# Substitutions in a minibinder against a Clostridium HAD family hydrolase

The target was a HAD family hydrolase from Clostridium, or possibly one domain of it: MSKYKYIIFDIDCTLLNTEGMNIRSLMRIVKEELGIEKSYEELVTYMAFPGRITLKKLGIENINEVYPRWVSYVNEDKTGAVPYEGMKEVLDKLQEKGYILAVASSKTKYQYDIDMVNNNFHTYMKINVLMEDVKNHKPHPEPLEKAISLLEAELDKCLYIGDTKADYLCAKAAGVDFALALWGNKNKEGIHADYELEKPMMLLDILI

The starting design was a minibinder of 73 residues: MEKLSLKEKKELIKKQLAEKFEEYKKEVREGKKTADEIREELYKIQKEYRKFGNRRAINLVVFEQTQEIEAMQ

Backbone model:
């Protein structure tokens, strides 16, 4: 067993692949707003930007009307968020070994119920810190500080797993070790993670 | 004995680090260091300060300074 006891996850592009539902929904939006069909491959590079910036870069002007509609399409996407290969096995093994698992995420409770519950990933989690649970959001440390408080956890026994610079900065601001989930995002610019993981199964290499 | 509030702890830490924070801002303005390099130095300070029982205060002071340094780039 490692020095860690508490493993805290982001959801998007860490536990669950949310790329497909976002891009499929964006394809609908682009067709509706611009009258053109853009392919998945054309749109996937936009996932590096915040959603409102993505719409602006695509030439969509009614962002305040369009962005909520894009979110609505994401929430109703038929396929939805899907687990990354190996992630269920990782969660099973960590739970079997006595690790305490938790979430710190920017998802709303509504989105959590769609994505996590549909995949049965909610059953692994002792606590969840979601959008409504905090006043300040990543990269502010509050989401992780809240999770640590709810877990009554020792800081040096916590590991945060995420895929973005905002996740990294949140972890560092909270003083929590950070593992970078490269399976969700290959861009590590400005990220100096304590661990860099190419696949979900590599988390077992540092914890087991 | 009365313990300092979070706000009071932050102000004390800011006073202790004032010269260092001004030096960081100068290094960024002059192009001698990037915001990323300064951020990593701030995290080292954060780690040192945690052993003095001011964990939340130092976390917030460092976070606020990292935001200020980032805005200069």
């Amino acid at each position: 067993m490692s020095k860690y006891k508490y493993i805290i996850f982001d959801i998007d592009c860490t536990l669950l692949n949310t790329e497909g539902m976002n891009i499929r929904s964006l394809m609908r939006i682009v067709k509706e707003e611009l009258g053109i069909e853009k392919s998945y491959e054309e749109l996937v590079t936009y996932m590096a930007f915040p959603g409102r910036i993505t719409l602006k870069k695509l030439g969509i002007e009614n962002i305040n009307e369009v962005y909520p509609r894009w979110v609505s399409y994401v929430n109703e996407d038929k396929t939805g968020a899907v687990p990354y290969e190996g992630m269920k096995e990782v969660l099973d093994k960590l739970q079997e070994k006595g690790y305490i698992l938790a979430v710190a995420s920017s998802k709303t409770k509504y989105q959590y119920d769609i994505d996590m519950v549909n995949n049965n990933f909610h059953t692994y989690m002792k606590i969840n810190v979601l959008m409504e649970d905090v006043k300040n959001h990543k990269p502010h440390p509050e989401p992780l500080e809240k999770a640590i408080s709810l877990l009554e956890a020792e800081l040096d026994k916590c590991l945060y797993i995420g895929d973005t610079k905002a996740d990294y900065l949140c972890a560092k601001a909270a003083g929590v070790d950070f593992a970078l989930a490269l399976w969700g995002n290959k861009n590590k610019e400005g990220i100096h993670a304590d661990y860099e993981l190419e696949k979900p199964m590599m988390l077992l290499d540092i914890l087991i | 004995m009365e313990k300092l509030s979070l706000k009071e702890k932050k102000e004390l830490i800011k006073k202790q680090l004032a010269e260092k924070f001004e030096e960081y801002k100068k290094e960024v303005r002059e192009g001698k260091k990037t915001a990323d390099e300064i951020r990593e130095e701030l995290y080292k300070i954060q780690k040192e300060y945690r052993k003095f029982g001011n964990r939340r205060a130092i976390n917030l002071v460092v976070f606020e300074q990292t935001q200020e340094i980032e805005a200069m780039q």

The site comprised target residues P141, E145, K165, Y168, L169, K172, A173 and A174 in helices, and P139, H140, L155, G175, G190 and H192 in loops. All complexes were modeled, and all binding outcomes were predicted from them rather than measured. Each candidate was made from, and compared with, the best design so far, called the working design. Initially this was the starting design, which could not be placed reliably on the target.

## E70W

The first candidate put tryptophan in place of binder E70, in helix 3, whose contacts were unknown. The predicted effect on binding was unfavorable. The binder still lacked a reliable placement, so no contacts explained the result.

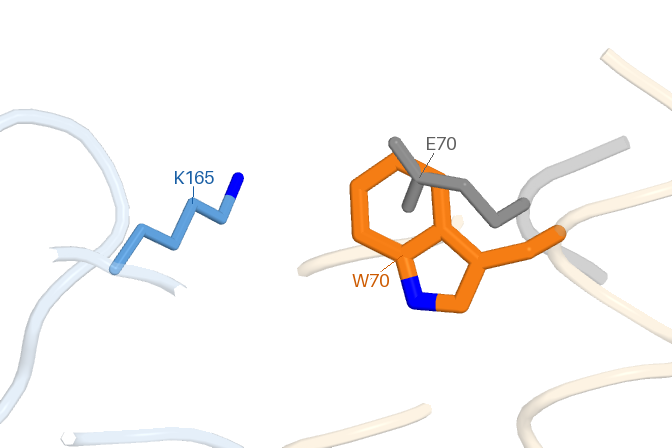
E70W near target K165, with the old side chain gray, the new one orange and target residues blue. Throughout, dashed lines are the polar contacts of just the one model drawn; the text follows the consensus of the predictions, so the two can differ.

## Y43F

Y43F removed the hydroxyl from a tyrosine in binder helix 2, also without assignable contacts. With this substitution, the binder was expected to bind more tightly, and it became the working design. It now had a defined position, with F43 against target Y168, L169 and K172. These side chains offer aromatic and aliphatic surface, which probably suited a wholly nonpolar ring.

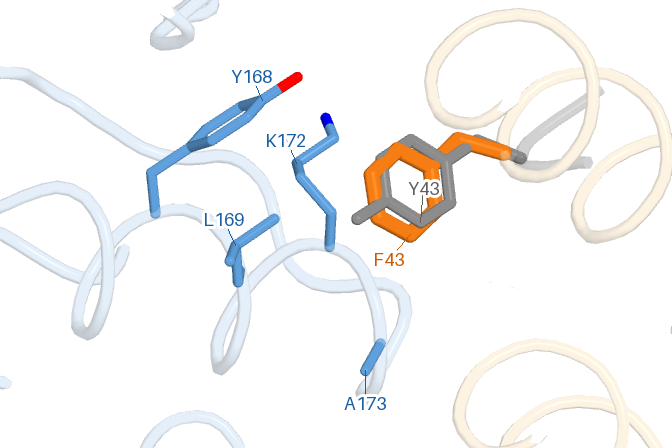
Y43F with target Y168, L169, K172 and A173.

## R50T

Binder R50, in helix 2, hydrogen-bonded to the backbone of target G175. Changing it to threonine left predicted binding essentially as it was, and arginine was retained. T50 made no persistent contact, while binder R55 settled against target L155. The hydrogen bond may have contributed little, or its loss may have been offset.

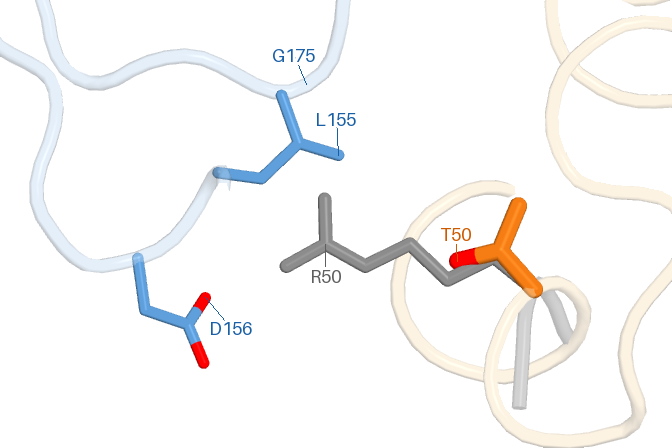
R50T with target L155, D156 and G175.

## R55M+T66V

This candidate changed binder R55, a loop residue that grazed target L155, and binder T66, in helix 3, which had no lasting contact. All told, the R55M+T66V variant was predicted to bind more strongly, and both substitutions were carried forward. Neither new side chain engaged the target steadily, but binder R39 gained a hydrogen bond to the backbone of target G190. The benefit was presumably indirect, and this comparison could not apportion it.

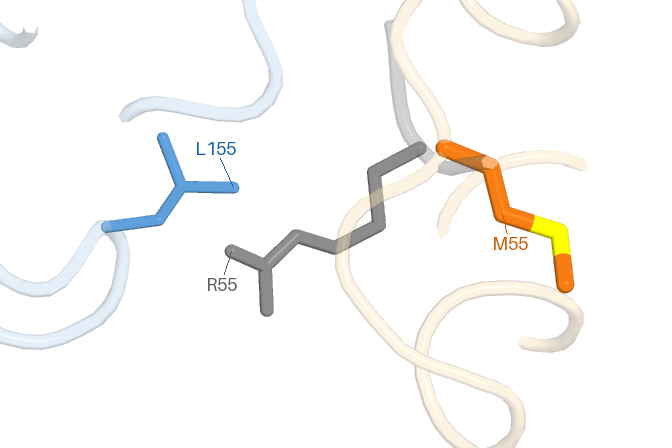
R55M beside target L155.

## D36H+R56N

Binder D36, in helix 2, lay against target H192 and hydrogen-bonded to it, while binder R56, in helix 3, rested on target E145. D36H+R56N was a large loss for predicted binding and was discarded. The complex no longer had a reliable arrangement. Disrupting the bond to H192 was a plausible cause, although R56N could also have been responsible.

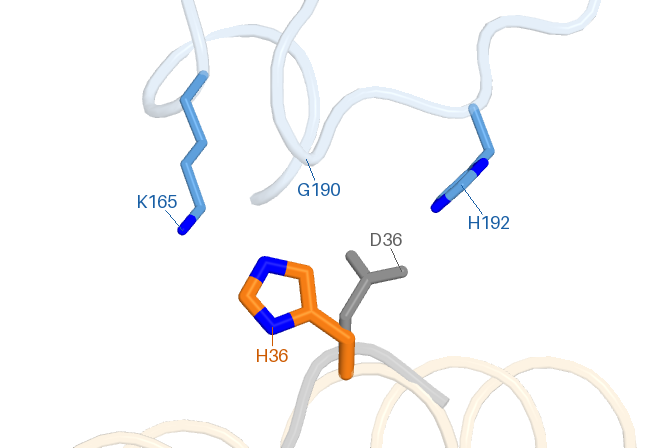
D36H with target K165, G190 and H192.

## R56V

Binder R56, still against target E145, was next changed to valine. Judged against the working design, R56V conferred improved binding in the model and was adopted. V56 only brushed E145, but binder N59 now lay against target A173. Although arginine complements glutamate in charge, a compact side chain may have let helix 3 seat better.

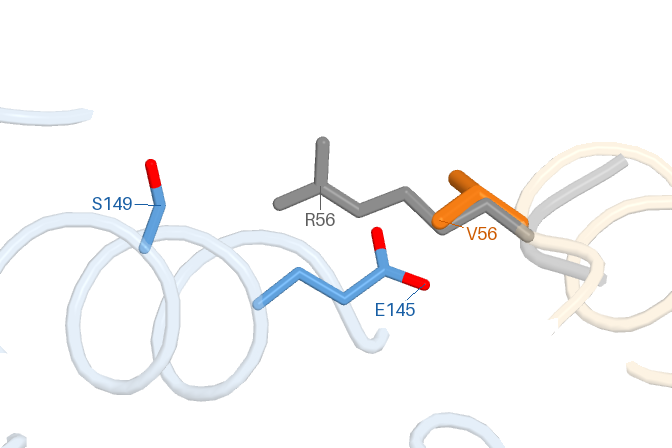
R56V with target E145 and S149.

## M55R

M55R restored the original arginine in the binder loop, where methionine had no persistent target contact. Its predicted effect was strongly unfavorable, so M55 stayed. R55 pressed against target L155, binder Q46 gained a hydrogen bond to the backbone of target K172, and binder N59 met target A174. These added contacts did not explain the loss. The reversal did isolate a preference for methionine, perhaps acting through the loop's conformation.

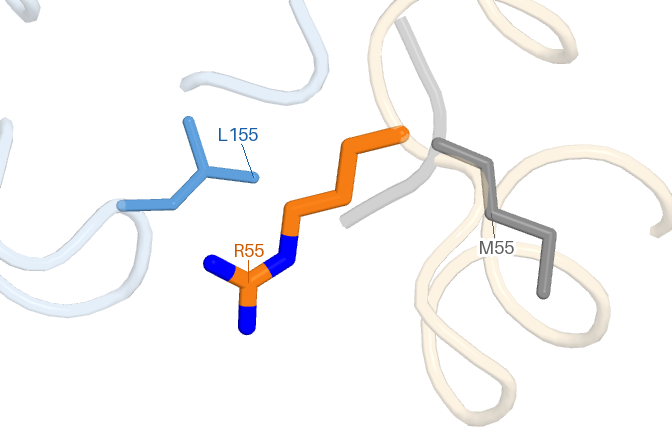
M55R beside target L155.

## E70Q

Binder E70 now formed a salt bridge with target K165. With glutamine in its place, the binder was expected to bind less tightly, and the candidate was set aside. Q70 made only glancing contact with target K165 and L169. Because glutamine is similar in size but neutral, the negative charge was probably what mattered.

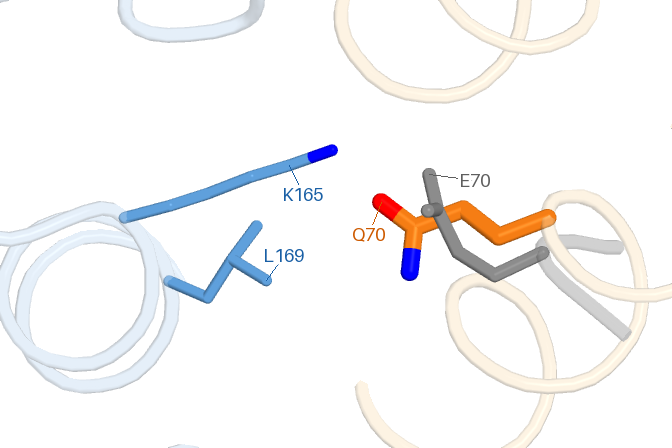
E70Q with target K165 and L169.

## E40D

Binder E40, in helix 2, hydrogen-bonded to target Y168 and leaned on target H192. Shortening it to aspartate reduced predicted binding, and glutamate was kept. D40 remained against H192 and bonded to it instead of Y168. Binder R39 also gained a hydrogen bond to H192, while binder D36 lost its own. With charge unchanged, the likely deficit was reach.

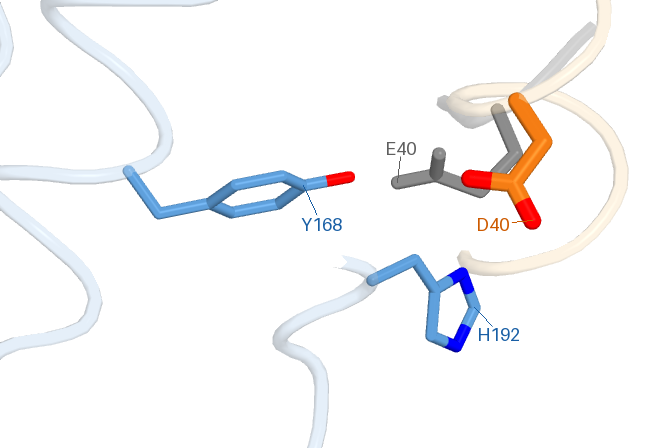
E40D with target Y168 and H192.

## F63Y+E70Q

Binder F63, in helix 3, nestled among target P139, H140, P141 and A173. Its change to tyrosine was combined with E70Q, at the salt bridge to target K165. Overall, the variant was predicted to bind far more weakly and was dropped. Y63 kept the same neighbors, while Q70 only skimmed target K165 and L169. The loss exceeded that of E70Q alone, suggesting that this largely nonpolar patch accommodated a hydroxyl poorly.

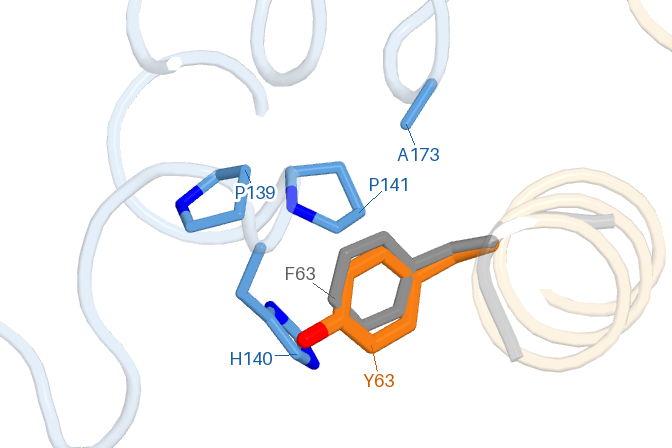
F63Y with target P139, H140, P141 and A173.

## N59D+F63N

In binder helix 3, N59 rested on target A173, and F63 covered that residue and target P139 to P141. N59D+F63N was a severe loss for computed binding and was not retained. No dependable placement remained. Asparagine probably could not replace the ring's broad packing surface, although the new charge at position 59 may have contributed.

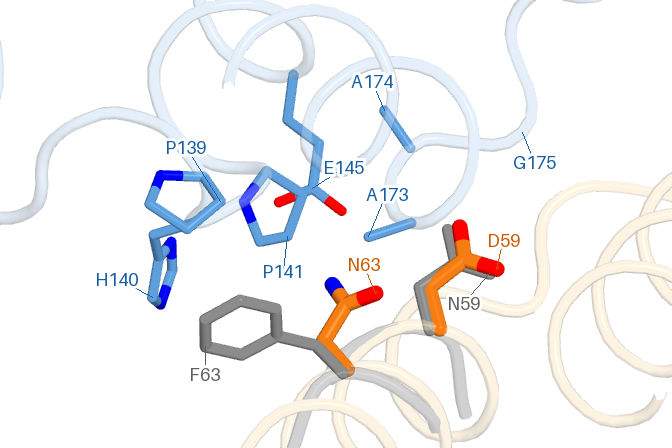
N59D+F63N laid onto the earlier design's pose, with target P139, H140, P141, E145, A173, A174 and G175.

## F43L+V56H

Binder F43 lay against target L169 and K172, and binder V56 lightly touched target E145. Relative to the working design, F43L+V56H conferred greatly diminished binding in the model and was rejected. The binder's position became uncertain. Leucine is hydrophobic but lacks a flat ring, and histidine is larger and more polar than valine, so either could have spoiled the fit.

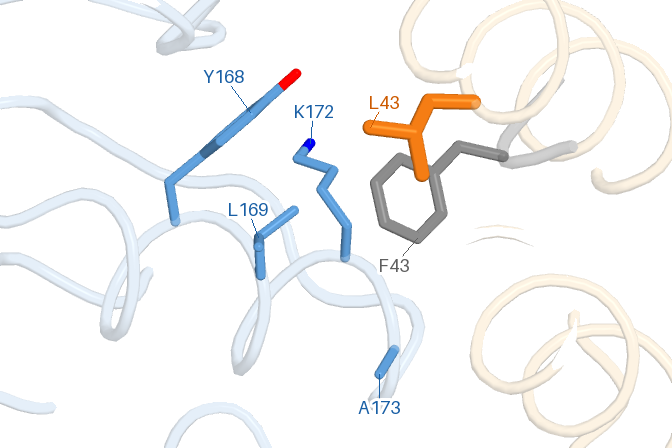
F43L with target Y168, L169, K172 and A173.

## N54A+Q65R

Binder N54, in the loop, grazed target L155, whereas binder Q65, in helix 3, had no regular partner on the target. The predicted effect of N54A+Q65R was highly unfavorable, and neither substitution was kept. Neither new residue contacted the target steadily, leaving the size of the loss unexplained.

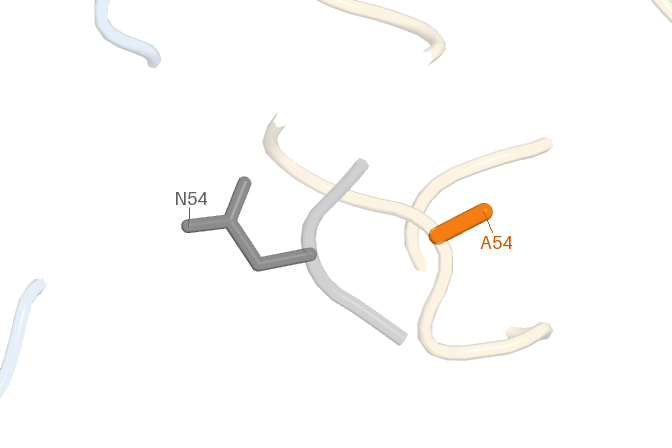
N54A, with the old binder laid onto the new pose and no target residue close enough to draw.

## Q46D+F63L

Binder Q46, in helix 2, hydrogen-bonded to the backbone of target A173, and binder F63 occupied its patch of target P139, H140, P141 and A173. With Q46D+F63L, the binder was expected to bind much less tightly, so the working design stood. The variant could not be positioned with confidence. Aspartate lacks glutamine's reach and amide donor, and leucine covers less surface than phenylalanine; either difference may have mattered.

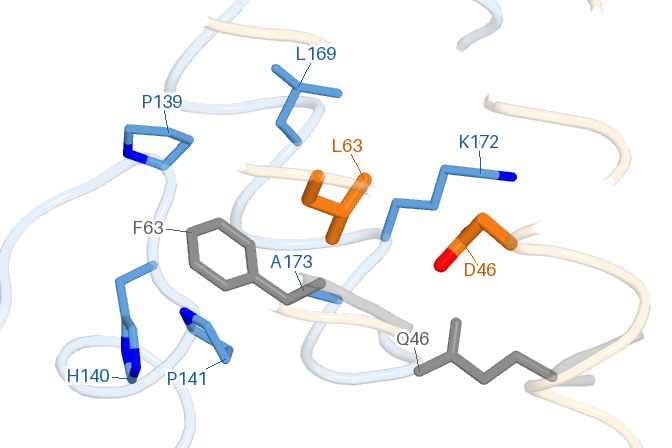
Q46D+F63L with target P139, H140, P141, L169, K172 and A173.

## E40N

E40N put a short, neutral amide where the binder's glutamate bonded to target Y168 and lay against target H192. It sharply reduced predicted binding and was discarded. Like aspartate, N40 touched and hydrogen-bonded to H192 without bonding to Y168. Its poorer result suggested that charge mattered here as well as length.

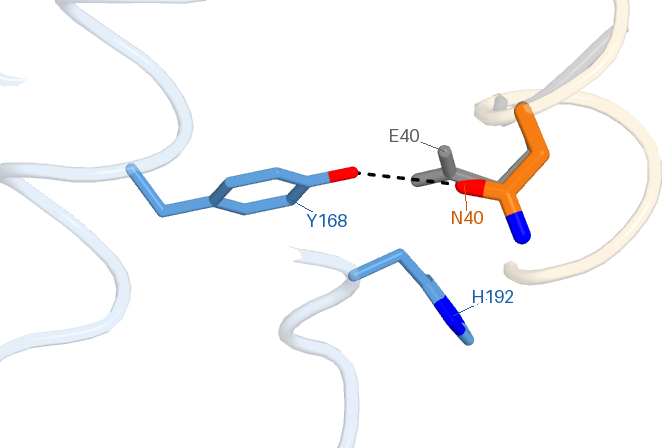
E40N with target Y168 and H192.

## L6K+Q67M

Binder L6, in helix 1, had no sustained target contact, and binder Q67, in helix 3, just reached target P139. Taken as a whole, the L6K+Q67M variant was predicted to bind more strongly and became the working design. M67 packed against P139, binder F43 gained contact with target A173, and K6 remained unengaged. Methionine's flexible, nonpolar chain plausibly suited the proline ring, but neither substitution was tested alone.

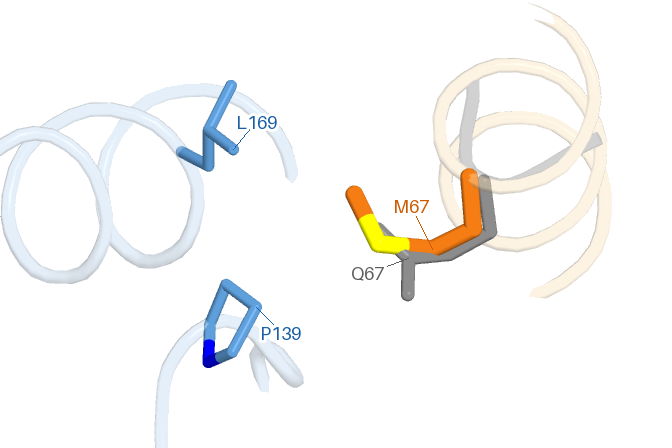
Q67M with target P139 and L169.

## F43Y+V56A

Binder F43 now spanned target L169, K172 and A173, and binder V56 sat against target E145. F43Y+V56A was a large loss for predicted binding and was not adopted. Y43 retained only K172, A56 scarcely reached E145, and binder N54 lost its packing against target L155. The hydroxyl may have displaced the ring, consistent with Y43F, although the smaller alanine could have shared responsibility.

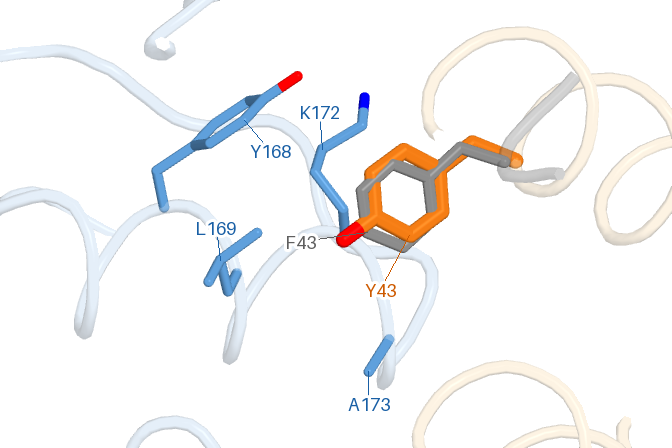
F43Y with target Y168, L169, K172 and A173.

## The resulting design: L6K+Y43F+R55M+R56V+T66V+Q67M

The best design had a confidently modeled interface and was predicted to bind far better than the starting design. Its sequence was: MEKLSKKEKKELIKKQLAEKFEEYKKEVREGKKTADEIREELFKIQKEYRKFGNMVAINLVVFEQVMEIEAMQ

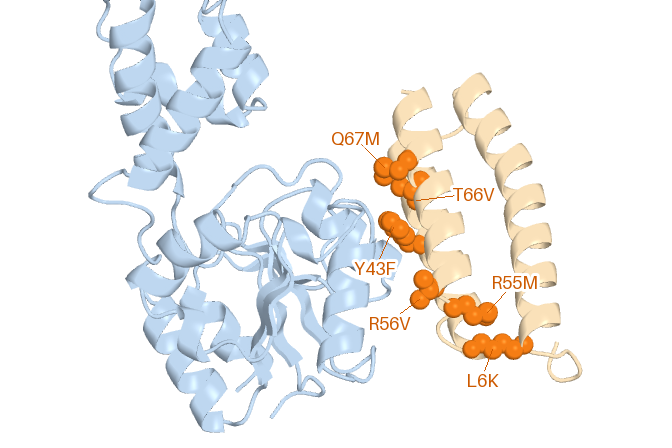
The final complex, with the target pale blue, the binder pale orange and side chains that differ from the start as orange spheres.

## What the predictions favored

The predictions favored a nonpolar core on binder helices 2 and 3, with F43 against target L169, K172 and A173, and F63 against target P139, H140, P141 and A173. Binder L60 and M67 extended this surface over target H140 and P139, respectively. Tyrosine or smaller residues at either phenylalanine position accompanied poorer results, although only Y43F was examined alone.

Around this core, the models favored acidic side chains with sufficient reach: binder E40 for target Y168, and binder E70 for target K165. Hydrogen bonds also joined binder D36 to target H192, binder N59 to target E145, and binder R39 and Q46 to the target backbone at G190 and A173, but their individual contributions were not established. Methionine was preferred to arginine at binder position 55, and valine to arginine at 56, whereas position 50 tolerated threonine.

On these predictions, a binder for this site should keep both phenylalanines, and avoid shortening E40, neutralizing E70 or placing arginine at positions 55 and 56.